# Mutating an antibody Fv against a thioredoxin-like protein

The target is a thioredoxin-like fold domain-containing protein from Pseudomonadota.

Target sequence: MIGVKVLGTGCANCKTTQKLIEDVTSENGIAIELEKIEDMTKIMSYGIMSTPGVIVDGKIAHAGGIPDKKTILSWFKSSCCPSDDHCC

Starting Fv, with heavy (HC) and light (LC) chains each numbered sequentially: VH: QVQLQQSGPRLVRPSQTLSLTCAISGDSITTKYVLWSWIRQSPSRGLEWLGRTSVALRQQNDYAVSVKSRITVNPDTSRNQFTLQLNSVTPEDTALYYCARIDFSKEPQSIWGQGTLVTVSS VL: QSALTQPASVSGSPGQSITISCTGTSSDIGGNNYVSWYQQHPDKAPKVLLYEVSKRASGVSSRFSGSKSGNTASLTISGLQAEDQADYHCSSLTENFRLVFGGGTKLTVL

Backbone model:
């Protein structure tokens, strides 16, 4: 179960990004736990100054604009895990 | 009590560089969740955000699209101040320039400097 | 042109309520709740009145209130007083955490 945080204050681009992440991970059999972060101080604490922001397993994966599906999938390919076929 | 004190020339010739300094007292330039900002005001454009710096957020500078090719905002942690440099000025850059502490915490304080009227004229 | 649209002027009599609008886009006013209102008296720097749409800054009278619907934020001043005569500016963050301002509204108390 990979932790994914989508950072933004409920904007249309943030909603689209969340949907794309859910679609890509579902289509590729990747189990995630997704959380929305809407508090500006918390968003800034991650060092993100452009929304939508995306954090994958505690690391900044994206900041600003809507990522395409290929970019989203790449966030999980660089995560190596000992028991998973989806590791890098 | 946080105060911002501005300094710099009030007359700049076209094509030269406008440079202003904002000195911070009662706070640190490294304070979290603060965007140290430059804003200008003119009758024709009203208030116009120019750019910001944040030392605590890995020096994430950002600038308004209208000036991004000409502007630099630099923090100076040793002097507890930040500067504005605006290159290649024209008379349309004539404005009252403010530095500001823009705070996004739960109880924000927006502290503005006293303002510096800069005239760009030959 | 300013990024946010405000009326150039509004007027009211002492004791009345007035509302100043601030219209932007889905990328600023409509895209987040970080909308602020500033009061500016002549020869003074702007002073924050409201932040996060409707929260009053410390020391600001409850006569000042704010709201937002869609891409339009509103500042309402009830019980209008002579000292409320000033310029009022709205601002918003964009999705890139840049500030944008309205053109300002001159309030005249008659």
């Amino acid at each position: 179960m990979i932790g994914v945080k989508v950072l933004g204050t409920g904007c249309a681009n943030c909603k689209t990004t969340q949907k794309l992440i859910e679609d890509v991970t579902s289509e590729n059999g990747i189990a995630i736990e997704l959380e929305k972060i809407e508090d500006m101080t918390k968003i800034m604490s991650y060092g993100i100054m452009s929304t939508p922001g995306v954090i994958v397993d505690g690391k900044i994966a994206h900041a600003g604009g809507i990522p395409d599906k290929k970019t989203i999938l790449s966030w999980f390919k660089s995560s190596c895990c000992p028991s998973d076929d989806h590791c890098c | 009590q946080v105060q911002l004190q501005q300094s710099g020339p009030r007359l700049v010739r076209p094509s030269q560089t406008l440079s202003l300094t904002c000195a911070i007292s009662g706070d640190s330039i490294t304070t979290k969740y603060v965007l140290w900002s430059w804003i200008r005001q003119s009758p024709s454009r009203g208030l116009e955000w120019l750019g910001r710096t944040s030392v605590a957020l890995r020096q994430q500078n950002d600038y308004a699209v209208s000036v991004k090719s000409r502007i630099t905002v630099n923090p100076d942690t040793s002097r507890n101040q930040f500067t504005l440099q605006l290159n290649s000025v024209t008379p349309e850059d004539t404005a009252l320039y403010y530095c500001a502490r823009i705070d996004f915490s739960k109880e924000p304080q927006s502290i503005w400097g006293q303002g510096t009227l800069v005239t760009v004229s030959s | 042109q300013s990024a946010l649209t405000q009326p150039a002027s509004v007027s009211g009599s002492p004791g009345q309520s007035i509302t100043i609008s601030c219209t932007g886009t889905s990328s600023d006013i409509g895209g987040n709740n970080y909308v602020s209102w500033y009061q500016q008296h002549p020869d003074k720097a702007p002073k924050v009145l409201l932040y996060e749409v409707s929260k009053r800054a410390s020391g600001v009278s409850s006569r000042f209130s704010g709201s937002k619907s869609g891409n339009t934020a509103s500042l309402t001043i009830s019980g209008l007083q002579a000292e409320d005569q000033a310029d009022y500016h709205c601002s918003s963050l964009t999705e890139n955490f840049r500030l944008v301002f309205g053109g300002g509204t001159k309030l005249t108390v008659l």

Nothing here rests on measurement: every structure and outcome is a computed prediction.

## Trial 1: HC S54->Y, HC L57->N, LC N96->D

What do these mutations in CDR-H2 and CDR-L3 do?

Prediction: The design ranks higher than the start and is carried forward. HC Y54 packs against target M44 and M49, where serine had no lasting contact. HC N57 gives up leucine's packing on target M49, LC D96 keeps the hydrogen bond to target S50, and HC F104 loses its backbone bond to target T41. Covering the methionines with a ring plausibly helps, though no mutation is isolated.

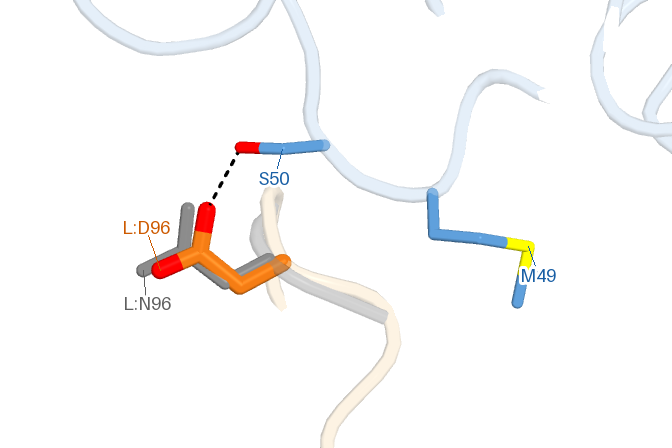
LC N96->D, with the old side chain gray, the new one orange, and target M49 and S50 blue. Here and below, any dashes link polar atoms that lie close in one sampled model; some don't hold up in repeat predictions, and the text doesn't count them.

## Trial 2: HC N57->P, HC Q59->W, LC N32->S, LC D96->N

How does this set compare with the best design so far?

Prediction: Predicted binding is weaker. Neither HC P57 nor W59 engages the target, and nearby HC Q60 loses its hold on target G47 and M49, perhaps because CDR-H2 shifts. In CDR-L1, the shorter LC S32 only grazes target T9, where asparagine packed.

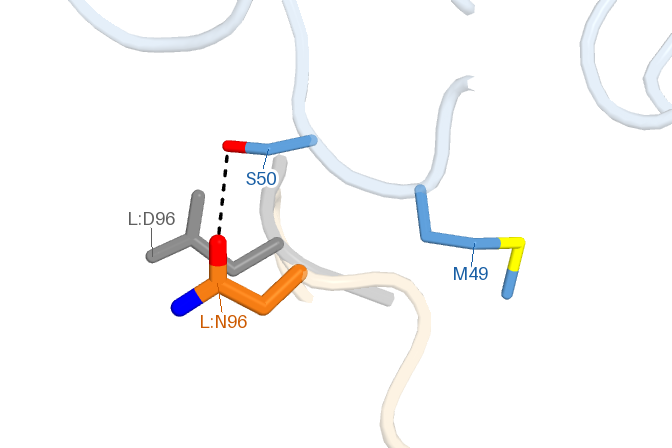
LC D96->N beside target M49 and S50.

## Trial 3: HC Q60->F, LC N32->S, LC D96->N

What if the same LC mutations accompany a phenylalanine in CDR-H2?

Prediction: The rank is about the same, and nothing is kept. HC F60 still packs against target M49 but cannot make glutamine's hydrogen bond to the target G47 backbone. LC N96 bonds to target T51 instead of S50, possibly offsetting contacts lost by HC F104 and LC E95.

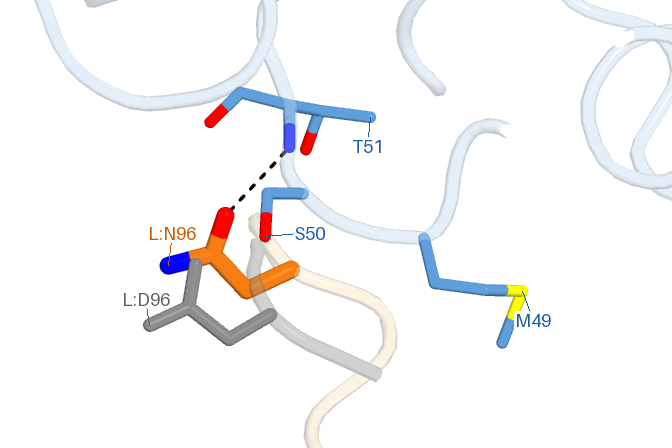
LC D96->N with target M49, S50 and T51.

## Trial 4: HC R52->F, HC Y54->N, LC G31->E, LC D96->R

What follows from rearranging these rings and charges?

Prediction: The variant is predicted to bind worse. HC N54 reaches target M49 but no longer M44, and LC R96 rests against target S50 without aspartate's hydrogen bond. These losses may outweigh a new salt bridge from LC E31 to target K15 and the packing of HC F52 on target M49.

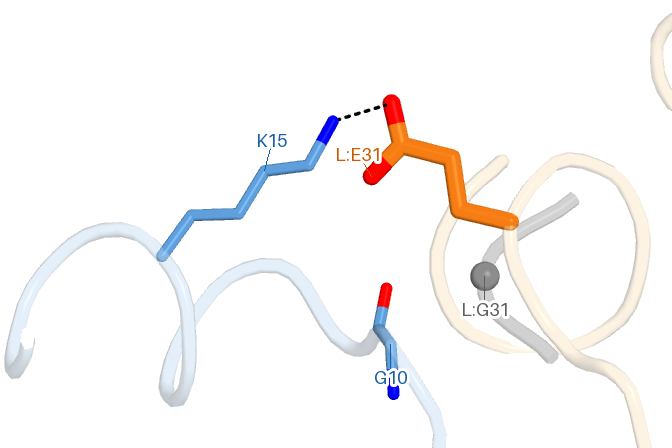
LC G31->E near target G10 and K15, with the old binder laid onto the new pose.

## Trial 5: HC N57->Y, LC N32->R, LC F97->W

How do larger side chains fare in these loops?

Prediction: The design ranks far lower. HC Y57 gains packing on target G47, LC R32 hydrogen-bonds to target T9, and LC W97 meets the same residues as phenylalanine. HC F104 loses target M40, which might reflect crowding, but the contacts do not explain so large a drop.

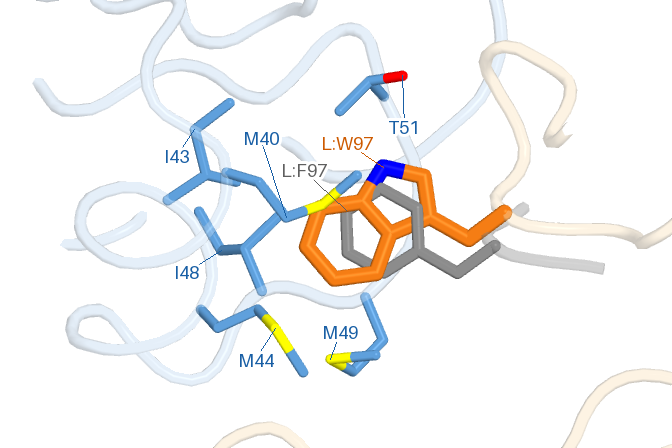
LC F97->W among target M40, I43, M44, I48, M49 and T51.

## Trial 6: LC S54->N

What does asparagine do at this CDR-L2 position?

Prediction: Predicted binding is essentially unchanged, and the mutation is left behind. Neither side chain makes steady contact with the target.

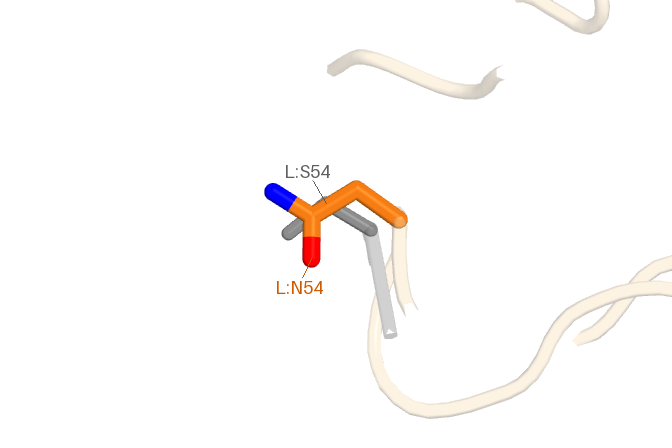
LC S54->N, with no target residue close enough to draw.

## Trial 7: HC Y54->M, HC F104->W, LC D96->N

What happens when CDR-H2, CDR-H3 and CDR-L3 change together?

Prediction: Predicted binding is far weaker. No reliable pose emerges, so the new contacts are unknown. The replaced rings, HC Y54 and F104, together covered target M40, M44 and M49, and disturbing both may be costly.

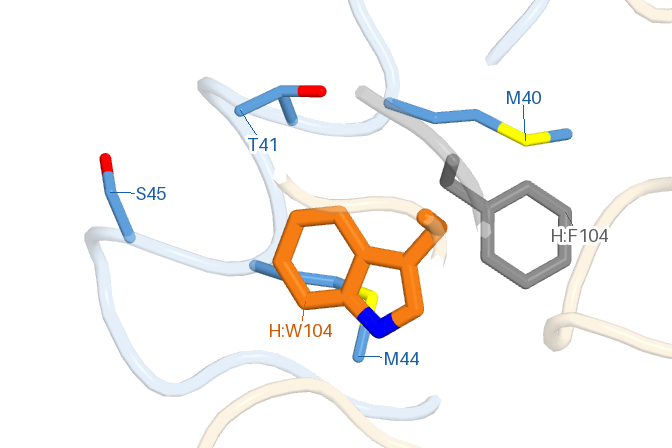
HC F104->W with target M40, T41, M44 and S45.

## Trial 8: LC F97->M

How does methionine compare with a ring in CDR-L3?

Prediction: This variant is predicted to bind better and becomes the best design so far. LC M97 retains target M40, M44 and M49 but drops I43 and T51, while LC L93 loses target M40. The gain belongs to this mutation, yet the contacts do not explain it. A flexible chain may fit among the target's methionines more easily than a rigid ring.

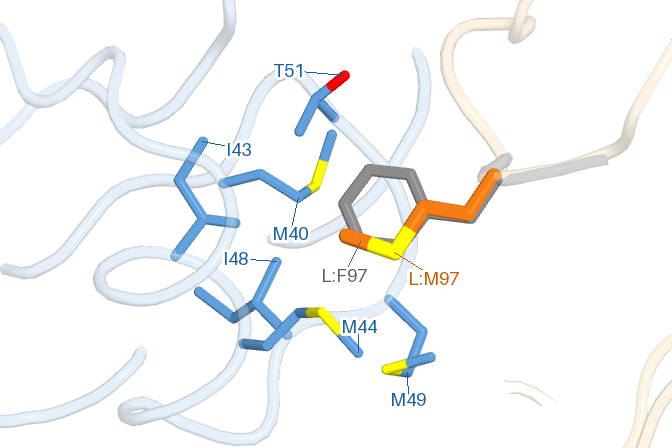
LC F97->M among target M40, I43, M44, I48, M49 and T51.

## Trial 9: HC Q60->M, LC E95->D, LC D96->N

What comes of exchanging these polar residues?

Prediction: The result ranks far lower. HC M60 keeps target M49 but loses the bond to the target G47 backbone. In CDR-L3, LC D95, a carbon shorter than glutamate, no longer reaches target N13, and LC N96 lacks the bond to target S50. Together, the missing hydrogen bonds probably contribute.

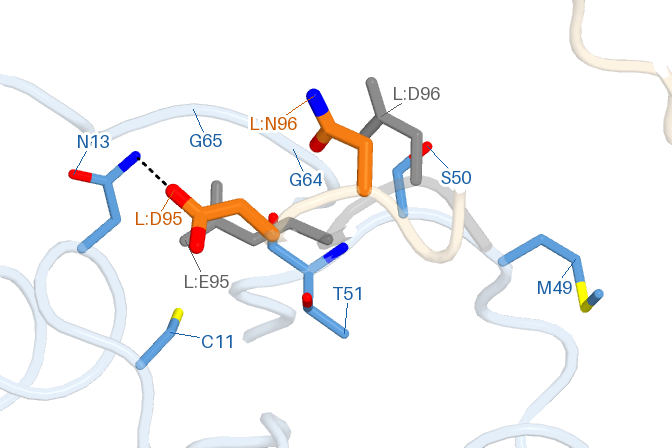
LC E95->D and D96->N with target C11, N13, S50 and T51 among the residues drawn.

## Trial 10: HC Q60->M, LC E95->D, LC D96->N, LC M97->F

What if that set also restores phenylalanine?

Prediction: Predicted binding is weaker than for the best design so far. LC F97 regains target I43. LC D95 bonds to target N13 but loses its backbone bonds to target T51, which LC N96 now engages. The drop is milder than in trial 9, suggesting that the preference at LC 97 depends on its neighbours.

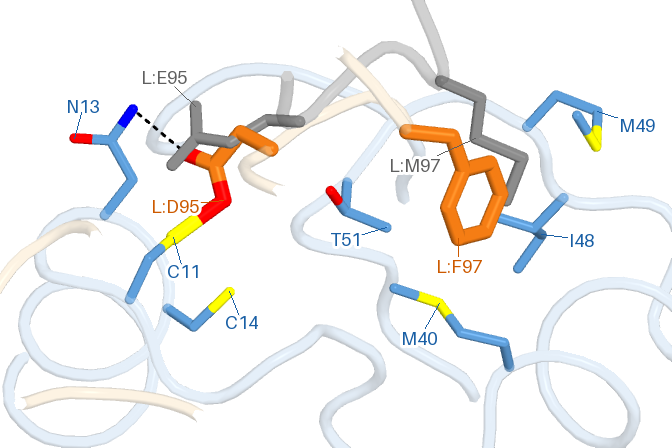
LC M97->F and E95->D with target residues including C11, N13, M40, M49 and T51.

## Trial 11: HC Y54->G, LC G31->A, LC E95->G

How does the design respond to moving glycines in and out?

Prediction: It is predicted to bind far worse. HC G54 loses the packing on target M44 and M49. LC G95 keeps its backbone bonds to target T51 but loses C11 and N13, while LC A31 preserves the backbone bond to target T9. The deleted side chains are the likeliest cause, perhaps along with looser loops.

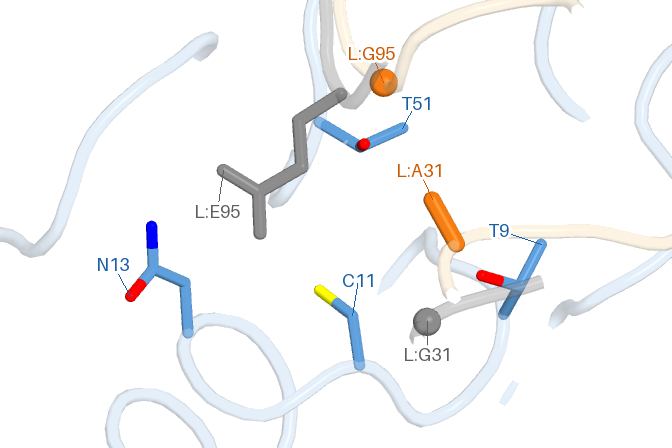
LC E95->G and G31->A with target T9, C11, N13 and T51.

## Trial 12: HC Y33->N, HC F104->L, LC M97->F

What if rings leave the HC while one returns to the LC?

Prediction: The variant ranks lower. In CDR-H1, HC N33 touches only target M44, whereas tyrosine also spanned T41 and S45. HC L104 loses target M40 but gains a backbone bond to T41, and LC F97 adds target I43. Reduced cover of this target helix may matter, as may undoing trial 8.

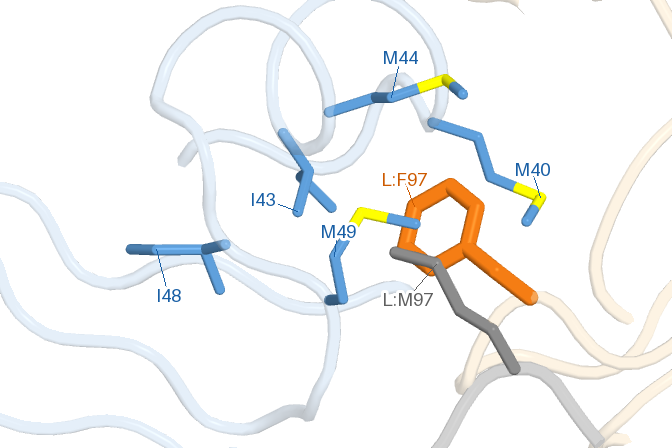
LC M97->F among target M40, I43, M44, I48 and M49.

## Trial 13: HC L35->I, HC R52->K, HC F104->W, LC D96->I

How do chemically similar HC replacements combine with isoleucine in CDR-L3?

Prediction: Predicted binding is much weaker. HC I35 and W104 keep their predecessors' partners, and HC K52 gains a bond to the target M49 backbone. Nonpolar LC I96 loses the hydrogen bond to target S50, and LC G31 and E95 lose backbone bonds to target T9 and T51, respectively. HC W104 also appears in trial 7, making its bulk another suspect.

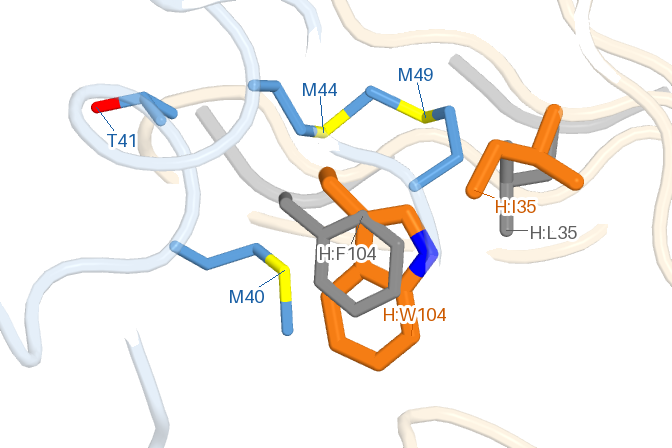
HC F104->W and L35->I with target M40, T41, M44 and M49.

## Trial 14: HC T30->S, HC Q60->Y, HC S110->N, LC N33->D

What does a CDR-H2 tyrosine do alongside small polar changes?

Prediction: Predicted binding is stronger, and all four mutations are kept. HC Y60 lies against target G47 and M49, trading glutamine's hydrogen bond for packing. The other mutated residues make no steady contact. Elsewhere, HC Y33 now hydrogen-bonds to target S45, and HC K106 forms a salt bridge with target D39, so the benefit may be partly indirect.

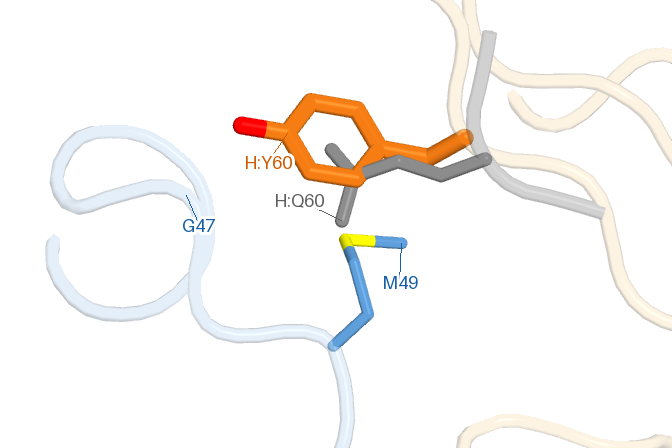
HC Q60->Y beside target G47 and M49.

## Trial 15: LC R56->L, LC E95->D, LC D96->N, LC M97->F

How do the CDR-L3 mutations of trial 10 fare with one in CDR-L2?

Prediction: This combination ranks lower. LC D95 only brushes target N13 and T51, where glutamate made hydrogen bonds, and loses C11. LC N96 bonds to target T51 and LC F97 reaches target I43, apparently without compensating. LC 56 has no steady target contact before or after.

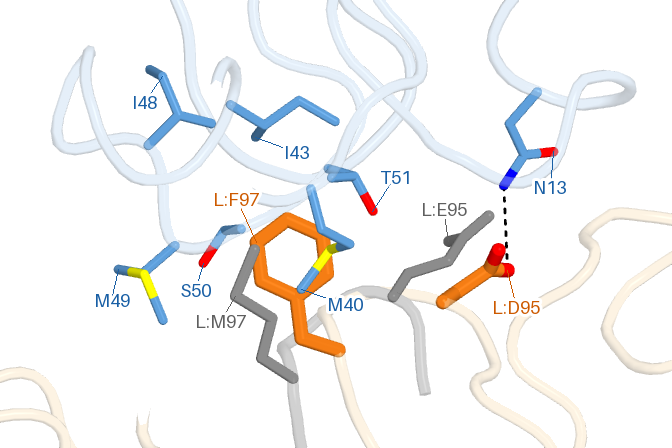
LC M97->F and E95->D with target residues including N13, M40, I43, M49 and T51.

## Trial 16: HC Y60->S, HC Q109->R, LC D96->Y

What if CDR-H2 loses a tyrosine, CDR-L3 gains one and CDR-H3 takes an arginine?

Prediction: The design is predicted to bind better, and all three mutations are kept. LC Y96 exchanges the bond to target S50 for a backbone bond to T51 and packing on G64 and G65. Glycines leave their backbone exposed, which may suit a flat ring. HC S60 still touches target M49, HC R109 makes no steady contact, and HC R52 and LC Y34 gain bonds to the backbones of target M49 and M40, respectively. No single mutation can be credited.

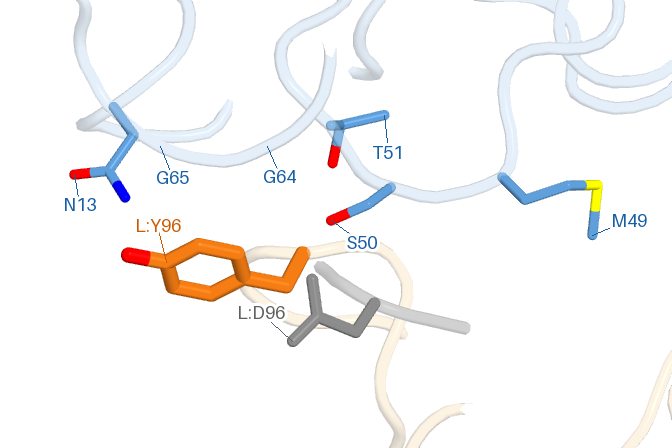
LC D96->Y with target N13, M49, S50, T51, G64 and G65.

## What this target wants from a binder

The design from trial 16 is the best overall, ranking far higher than the start with a confidently predicted interface.

Final sequence: VH: QVQLQQSGPRLVRPSQTLSLTCAISGDSISTKYVLWSWIRQSPSRGLEWLGRTYVANRQSNDYAVSVKSRITVNPDTSRNQFTLQLNSVTPEDTALYYCARIDFSKEPRNIWGQGTLVTVSS VL: QSALTQPASVSGSPGQSITISCTGTSSDIGGNDYVSWYQQHPDKAPKVLLYEVSKRASGVSSRFSGSKSGNTASLTISGLQAEDQADYHCSSLTEYMRLVFGGGTKLTVL

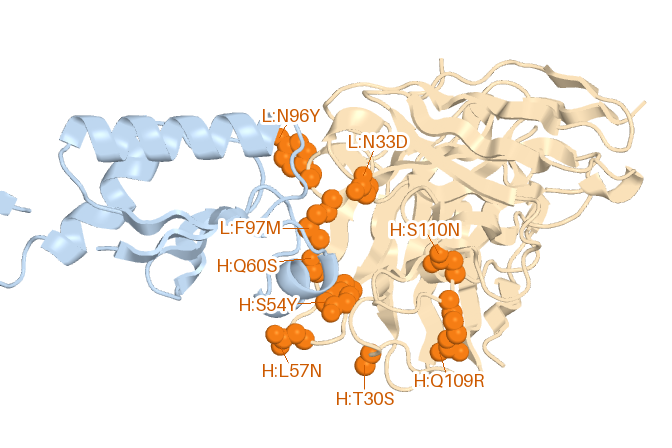
The whole final complex, with the target pale blue, the binder pale orange and side chains that differ from the start as orange spheres.

The predictions favor hydrophobic cover over target M40, M44 and M49: rings at HC Y33, Y54 and F104 and at LC Y34, leucines at HC 35 and LC 93, and a flexible methionine at LC 97.

Around that patch, they favor a glutamate at LC 95, long enough to reach target C11 and N13, and CDR-L3 backbone bonds to target T51. The top design also sets LC Y96 against target G64 and G65 and pairs positive HC K106 with target D39. HC 60 appears tolerant, since both tyrosine and serine occur in improved designs.

The predictions argue against tryptophan at HC 104 or LC 97, removing the ring at HC 33 or 54, and shortening LC E95. These cautions remain inferences, because each of those mutations comes bundled with others.